Q: What surface does this nanobody cover on its target, a DUF3223 domain-containing protein from Alphaproteobacteria?

The target sequence: MPMGKARRISLTTRSFAKAGDATAFFTAMLNRYNIGDQVSDQDAEDLLALLERHDEYEEKAAGGILGFEVNKPPADVPQFSKKCFWVLKRNGSRIDFSIGHCLKPKPYD

The starting nanobody: QLQLVESGGGLVQAGGSMRLSCAASRNVIQYTVGWHRQAPGKQRELVAKIFETDPYYADSVKGRFTISRDNTKNTVYLQMNSLKVEDTAVYYCAAEHPVLPIGYWGQGTQVTVSS

Predicted complex (target, then binder):
């Protein structure tokens, strides 16, 4: 897309007129939680829809998703953010993902 | 939150028909929506469920009950024909997410089939 044109984001749960609106929506969602909080069922539906855009969705979802949490980013990743979303897996493991990665341009946008 | 409200229950004679409705407070197109029933002293059992256009029925109701959905009204129906006394139960609507371990139940509606 040329710079300056709005890129629509359509998730299975909701749509946004432009990618910046989606970023704002999920950033606001992230900020409503404290470190260690499990995400509500309703927000989990939106996070799953977001996660389905991730290039590594199969890895992120592998083994089954129990839900999502907000926690500190991985220590081995340079980040300025204090919080990020994590997938909670059925086997007890966790894997992080970023809003920005999920919102990278896709052919179907 | 997703809320489910059942309606249409009541008293009916054996051999009769009854239609139950399950109204959802929002879009349930991505959910498997179905009906369970619980007779006094029995465990709750699945009666019928539908995902997209694909229904499933318990053996005890095949050929007599039909499940359908109207996504424009966020409503799922259970048409119950040729009712038997053993169909007497509280009927509960349920919606289950296919990926996340998320589910919702209605409060139930009583169906009583008299002989």
């Amino acid at each position: 897309m040329p710079m300056g044109k709005a890129r629509r984001i359509s998730l299975t749960t909701r749509s946004f007129a432009k990618a910046g609106d989606a970023t704002a929506f999920f950033t606001a969602m992230l900020n409503r939680y404290n470190i260690g909080d499990q995400v509500s069922d309703q927000d989990a539906e939106d996070l799953l829809a977001l996660l389905e855009r991730h290039d590594e969705y199969e890895e992120k979802a592998a083994g089954g998703i129990l839900g999502f949490e907000v926690n500190k980013p991985p220590a081995d990743v340079p980040q300025f953010s204090k919080k990020c979303f994590w997938v909670l897996k059925r086997n007890g493991s966790r894997i992080d993902f970023s809003i920005g990665h999920c919102l990278k341009p896709k052919p179907y946008d | 939150q997703l809320q489910l409200v059942e309606s249409g229950g009541g008293l009916v004679q054996a051999g009769g028909s009854m239609r139950l409705s399950c109204a959802a407070s929002r879009n349930v197109i991505q959910y498997t929506v179905g009906w369970h029933r619980q007779a006094p002293g029995k465990q709750r059992e699945l009666v019928a469920k539908i995902f997209e256009t694909d229904p499933y029925y318990a053996d005890s109701v095949k050929g007599r009950f039909t499940i359908s959905r109207d996504n424009t009204k966020n409503t799922v129906y259970l048409q119950m024909n040729s009712l038997k006394v053993e169909d007497t139960a509280v009927y509960y609507c349920a919606a289950e997410h296919p990926v996340l371990p998320i589910g919702y139940w209605g409060q139930g509606t009583q169906v009583t089939v008299s002989s």

A: It covers a helical stretch bearing acidic Asp41 and Glu45, polar Gln42, and nonpolar Ala44 and Leu48, along with the target's nearby Thr12, Ile65 and Leu66. Numbering is sequential along each chain, with no antibody scheme. All structures and outcomes here are predictions, untested by experiment.

Q: What does changing the binder's Pro101 to Glu, in CDR3, do?

A: The predicted effect is strongly negative. Pro101 rests against the target's Leu66, and the variant has no reliable placement. A flexible, charged residue probably suits that nonpolar neighbour poorly.

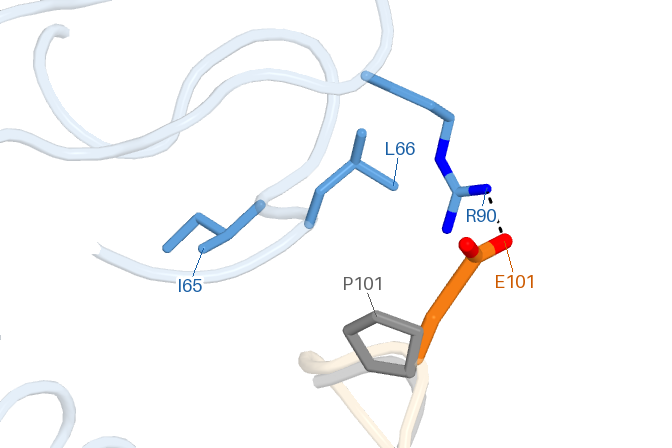
Pro101 to Glu near target Ile65, Leu66 and Arg90, with the old side chain gray, the new orange and target residues blue. Each close-up shows one of several predicted models, with close polar atoms joined by dashes; the text goes by what most predictions agree on, which may be fewer bonds.

Q: And Pro101 to Tyr?

A: This is a far poorer predicted binder, with no dependable pose. Since two very different replacements fail, proline's compact ring or backbone restraint may matter beside the target's Leu66.

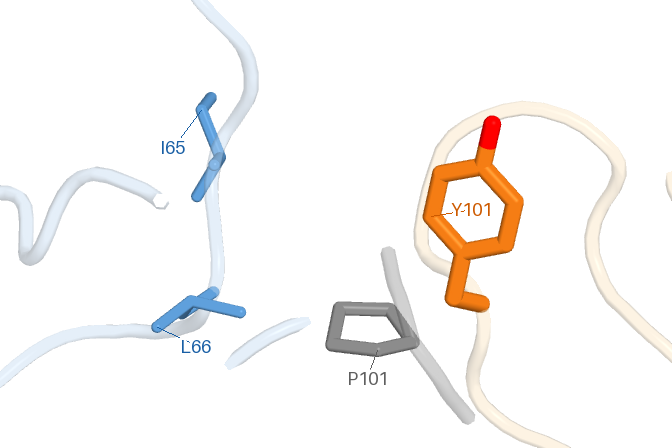
Pro101 to Tyr, overlaid on the earlier pose, near target Ile65 and Leu66.

Q: What about the binder's Arg26 to Asp with Gln30 to Ile, both in CDR1?

A: The pair underperforms badly in silico. Arg26 forms a salt bridge with the target's Glu45, and Gln30 hydrogen-bonds to its Thr12; the variant's placement is uncertain. Charge repulsion is plausible, but the changes cannot be separated.

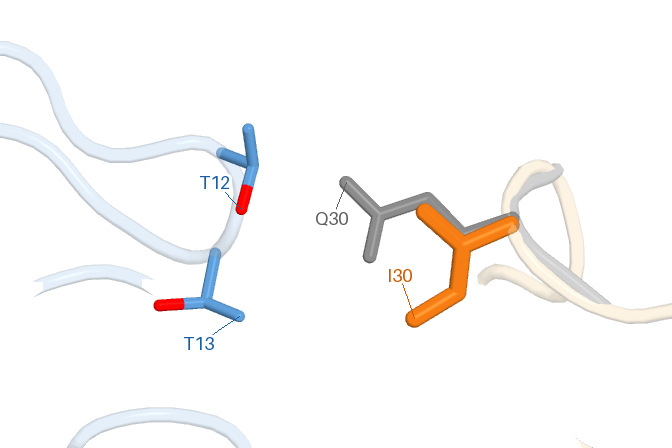
Gln30 to Ile, overlaid on the earlier pose, near target Thr12 and Thr13.

Q: How does Val99 to Trp fare in CDR3?

A: It makes a much poorer predicted binder. Val99 touches the target's Leu48, whereas tryptophan yields no convincing complex, perhaps because it is too bulky.

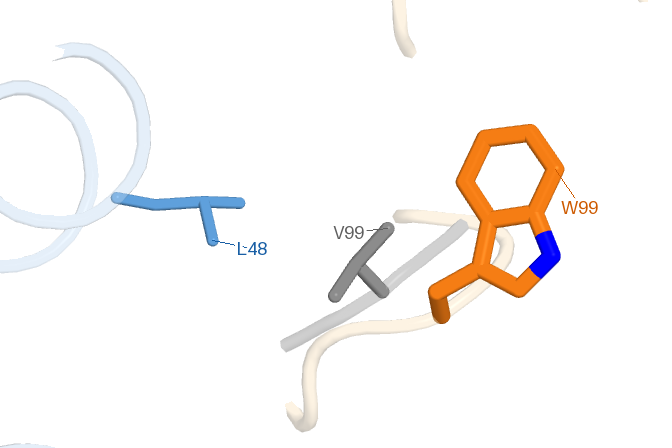
Val99 to Trp, overlaid on the earlier pose, near target Leu48.

Q: And Tyr31 to His, in CDR1?

A: It outperforms the start in silico and becomes the running best. Tyr31 lies against the target's Glu45 and hydrogen-bonds to it. His31 makes no steady contact, but the binder's His97 now meets Glu45, so the smaller ring may let CDR3 settle closer.

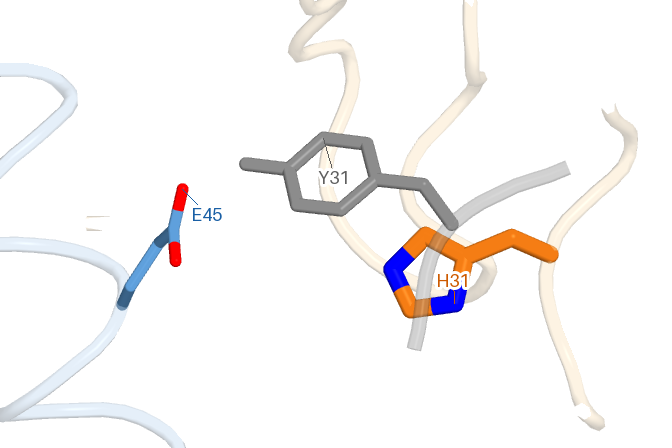
Tyr31 to His near target Glu45.

Q: What follows from Tyr104 to Leu, in CDR3?

A: The predicted effect is large and negative. In the running best, Tyr104 touches and hydrogen-bonds to the target's Glu45. Leucine cannot supply that bond, which may explain why no reliable pose emerges.

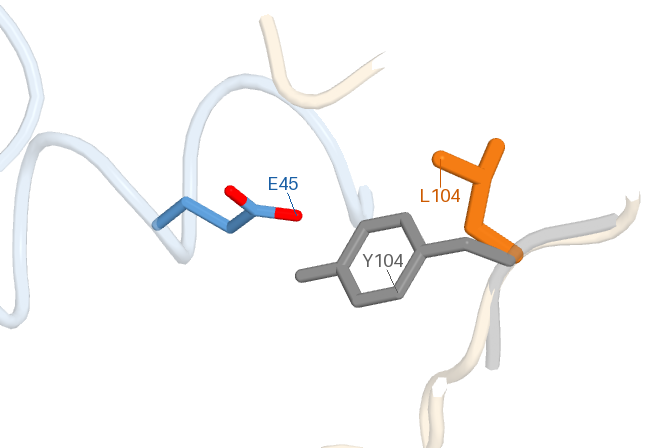
Tyr104 to Leu, overlaid on the earlier pose, near target Glu45.

Q: What about the binder's Arg26 to Tyr with Ile102 to Leu, in CDR3?

A: Together they greatly underperform in silico. Arg26 pairs with the target's Glu45 and Ile102 leans on its Asp41, while the variant's contacts are uncertain. Lost charge, altered branching or both could be responsible.

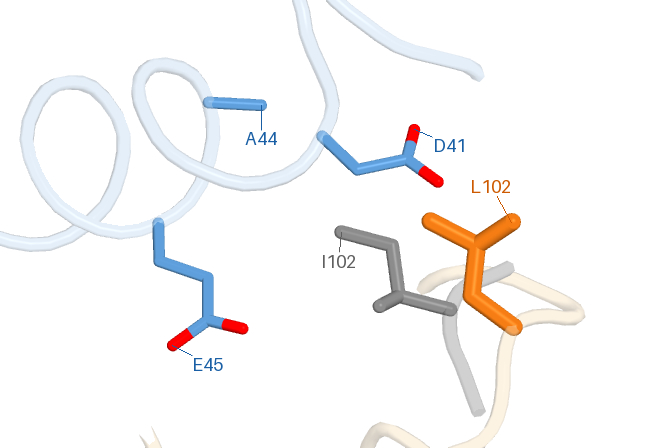
Ile102 to Leu, overlaid on the earlier pose, near target Asp41, Ala44 and Glu45.

Q: And the binder's Arg26 to Thr with Val99 to Ile?

A: The result is a far poorer predicted binder, without a trustworthy pose. Threonine cannot form the salt bridge to the target's Glu45, and isoleucine may crowd its Leu48. This trial isolates neither.

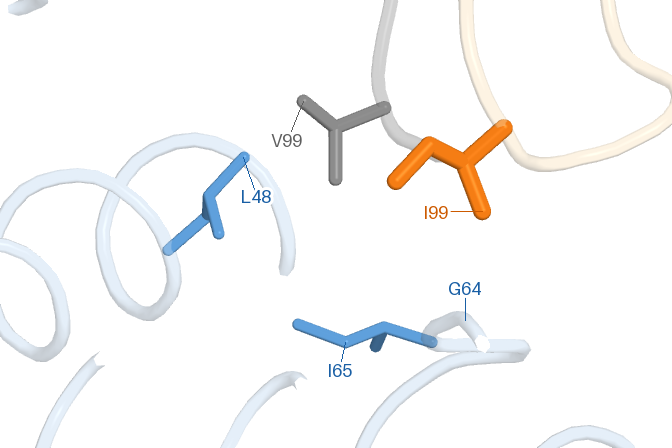
Val99 to Ile, overlaid on the earlier pose, near target Leu48, Gly64 and Ile65.

Q: What does the binder's Glu52 to Arg do, in CDR2?

A: The predicted effect is about neutral, and the change is not kept. Neither side chain steadily touches the target, probably why reversing the charge matters little.

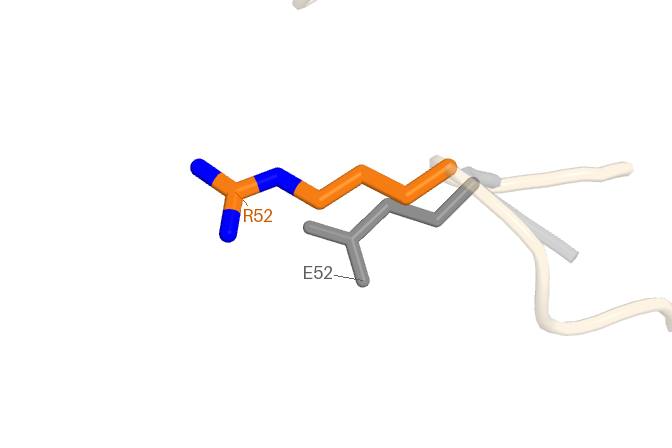
Glu52 to Arg, with no target residue close enough to draw.

Q: How about Leu100 to Ile, in CDR3?

A: It underperforms the running best in silico. Leu100 nestles among the target's Ala44, Glu45, Leu48 and Ile65; isoleucine loses Glu45 and Ile65, suggesting that shape matters. Elsewhere, the binder's Leu2 gains a backbone hydrogen bond to target Gln42, while its His31 hydrogen-bonds to Glu45 and its Ile102 touches that residue, apparently without compensating.

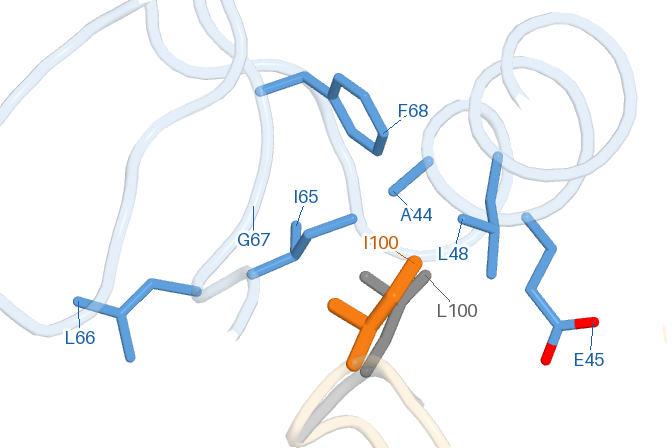
Leu100 to Ile near target Ala44, Glu45, Leu48 and Ile65.

Q: And the binder's Ile102 to Gly?

A: That has a strongly negative predicted effect, leaving the pose unresolved. Glycine removes the side chain lying against the target's Asp41 and may also loosen the loop.

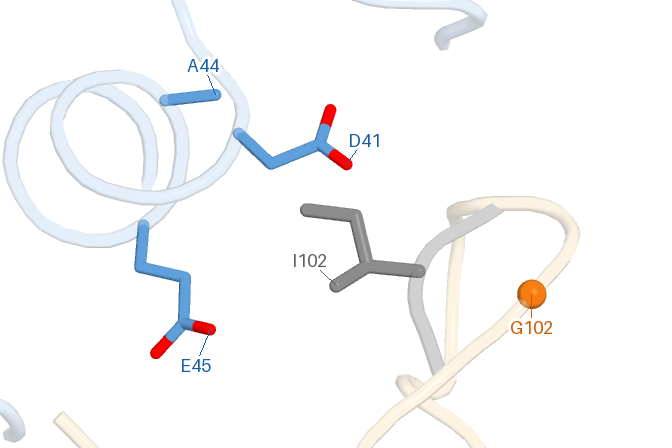
Ile102 to Gly, overlaid on the earlier pose, near target Asp41, Ala44 and Glu45.

Q: What happens with the binder's Leu100 to Trp?

A: It underperforms severely in silico, with no credible placement. The space leucine fills between the target's helix and Ile65 is probably too tight for tryptophan.

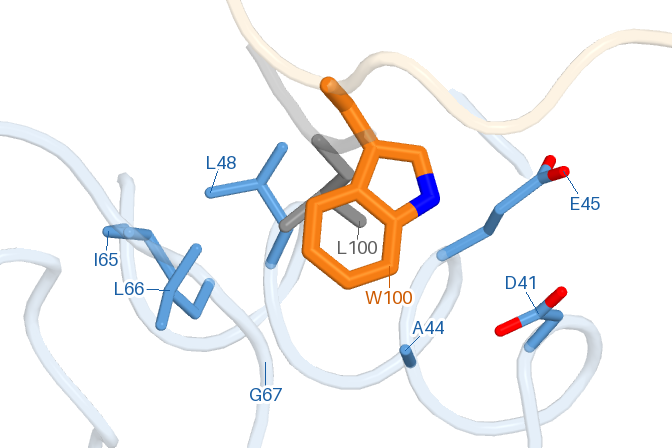
Leu100 to Trp, overlaid on the earlier pose, near target Ala44, Leu48 and Ile65.

Q: What about the binder's Arg26 to Leu?

A: This is a much poorer predicted binder, and its pose is uncertain. Here Arg26 changes alone, which supports the idea that its salt bridge to the target's Glu45 anchors the complex.

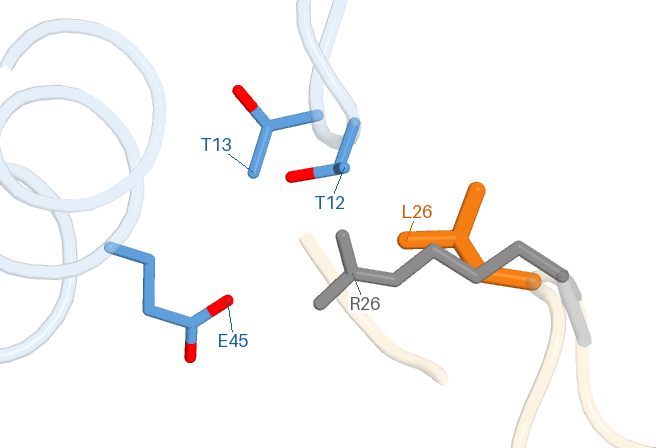
Arg26 to Leu, overlaid on the earlier pose, near target Thr12, Thr13 and Glu45.

Q: And the binder's Leu100 to Lys with Ile102 to Lys?

A: The predicted effect is sharply negative. Both original residues lie against the target's helix, and the lysines give no settled arrangement. Despite the target's nearby Asp41 and Glu45, burying charge may cost more than it returns, though neither change is tested alone.

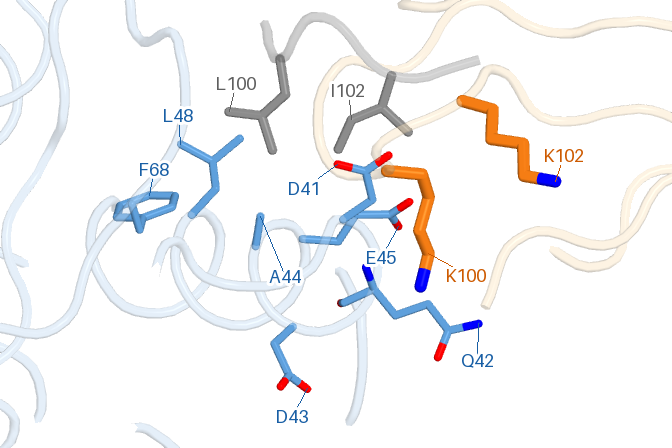
Leu100 to Lys and Ile102 to Lys, overlaid on the earlier pose, near target Asp41, Ala44, Glu45 and Leu48.

Q: How does His97 to Leu fare in CDR3?

A: In silico, it underperforms by a wide margin. His97 sits against the target's Glu45, and the leucine variant cannot be placed reliably. A flat, polar ring may suit that acidic neighbour better.

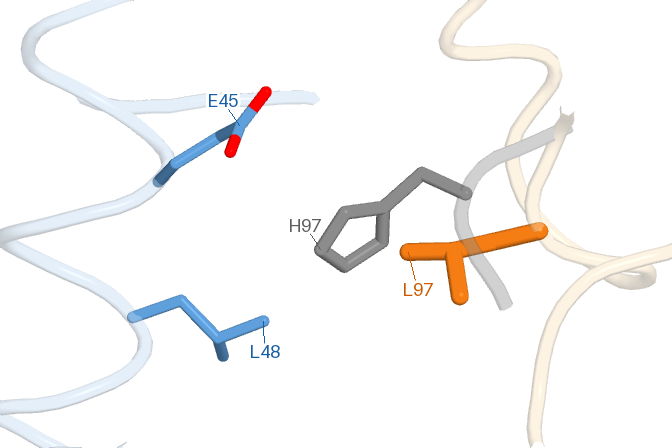
His97 to Leu, overlaid on the earlier pose, near target Glu45 and Leu48.

Q: And the binder's Leu100 to Arg?

A: It gives a far poorer predicted binder with no clear pose. A long, charged side chain probably fits badly where leucine meets the target's nonpolar Ala44, Leu48 and Ile65.

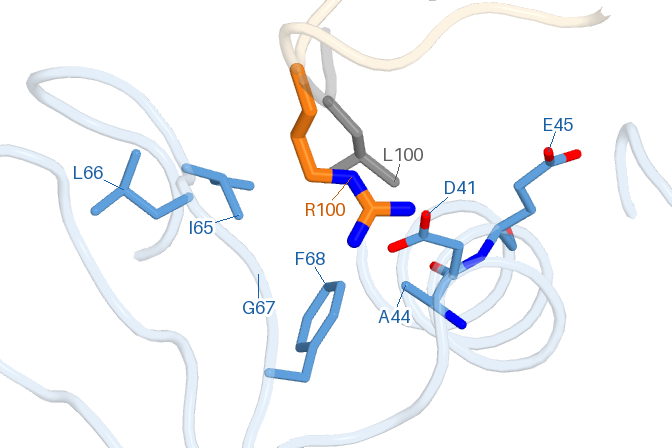
Leu100 to Arg, overlaid on the earlier pose, near target Ala44, Glu45 and Ile65.

Q: What does Pro98 to Val do, in CDR3?

A: The predicted effect is positive, and Val98 joins His31 in the running best. Neither proline nor valine steadily contacts the target here. However, the binder's Asn27 gains a hydrogen bond to the backbone of target Thr12, and its Gln30 now rests on Thr12 and hydrogen-bonds to the target's Glu52. Releasing proline's restraint may help indirectly.

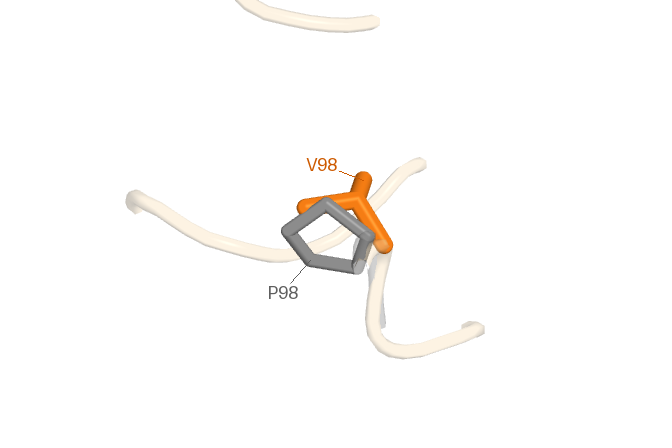
Pro98 to Val, with no target residue close enough to draw.

Q: And Gln30 to Ser in CDR1, with Gly103 to Ser in CDR3?

A: This is a better predicted binder, and both changes are kept. Ser30 only grazes the target's Thr12, giving up glutamine's hydrogen bonds to target Thr12 and Glu52. Position 103 has no steady contact before or after. The contacts do not explain the gain, and neither change can be credited alone.

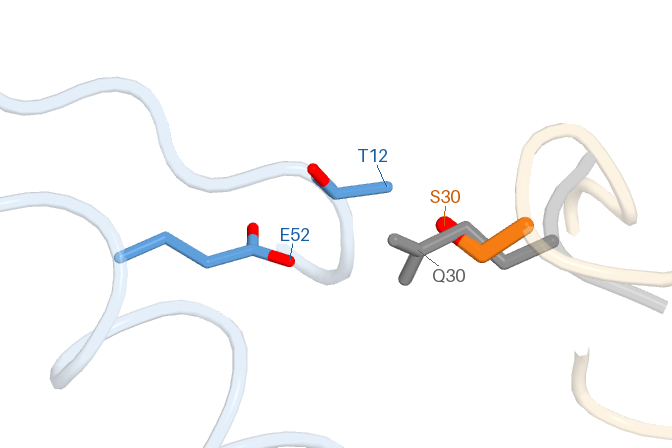
Gln30 to Ser near target Thr12 and Glu52.

Q: Which design is best overall?

A: The one combining Gln30 to Ser, Tyr31 to His, Pro98 to Val and Gly103 to Ser. It far outperforms the start in silico, although its predicted interface is only moderately certain.

Its sequence: QLQLVESGGGLVQAGGSMRLSCAASRNVISHTVGWHRQAPGKQRELVAKIFETDPYYADSVKGRFTISRDNTKNTVYLQMNSLKVEDTAVYYCAAEHVVLPISYWGQGTQVTVSS

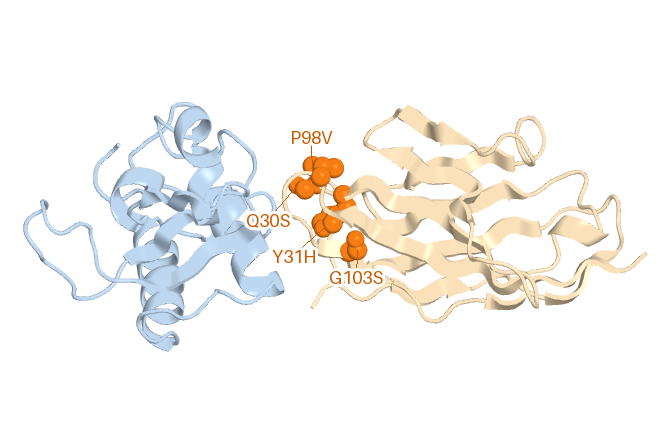
The final complex, with the target pale blue, the binder pale orange and side chains that differ from the start as orange spheres.

Q: What does this target want from a binder?

A: The predictions favor surrounding the target's Glu45 with charged or polar partners: Arg26 for a salt bridge, His31 and Tyr104 for hydrogen bonds in the final design, and His97 for close packing. Further hydrogen bonds link the binder's Gln1 backbone to target Gln42, and its Asn27 to the backbone of target Thr12.

They also favor modestly sized nonpolar residues in CDR3: Val99 against the target's Leu48, Leu100 between its helix and Ile65, Pro101 against its Leu66, and Ile102 against its Asp41. The gains come from changes beside this stretch and in CDR1. The predictions argue against tryptophan at 99 or 100, charge at 100 or 101, and giving up Arg26, His97, Pro101, Ile102 or Tyr104. At position 100, even isoleucine is a poorer predicted fit than leucine.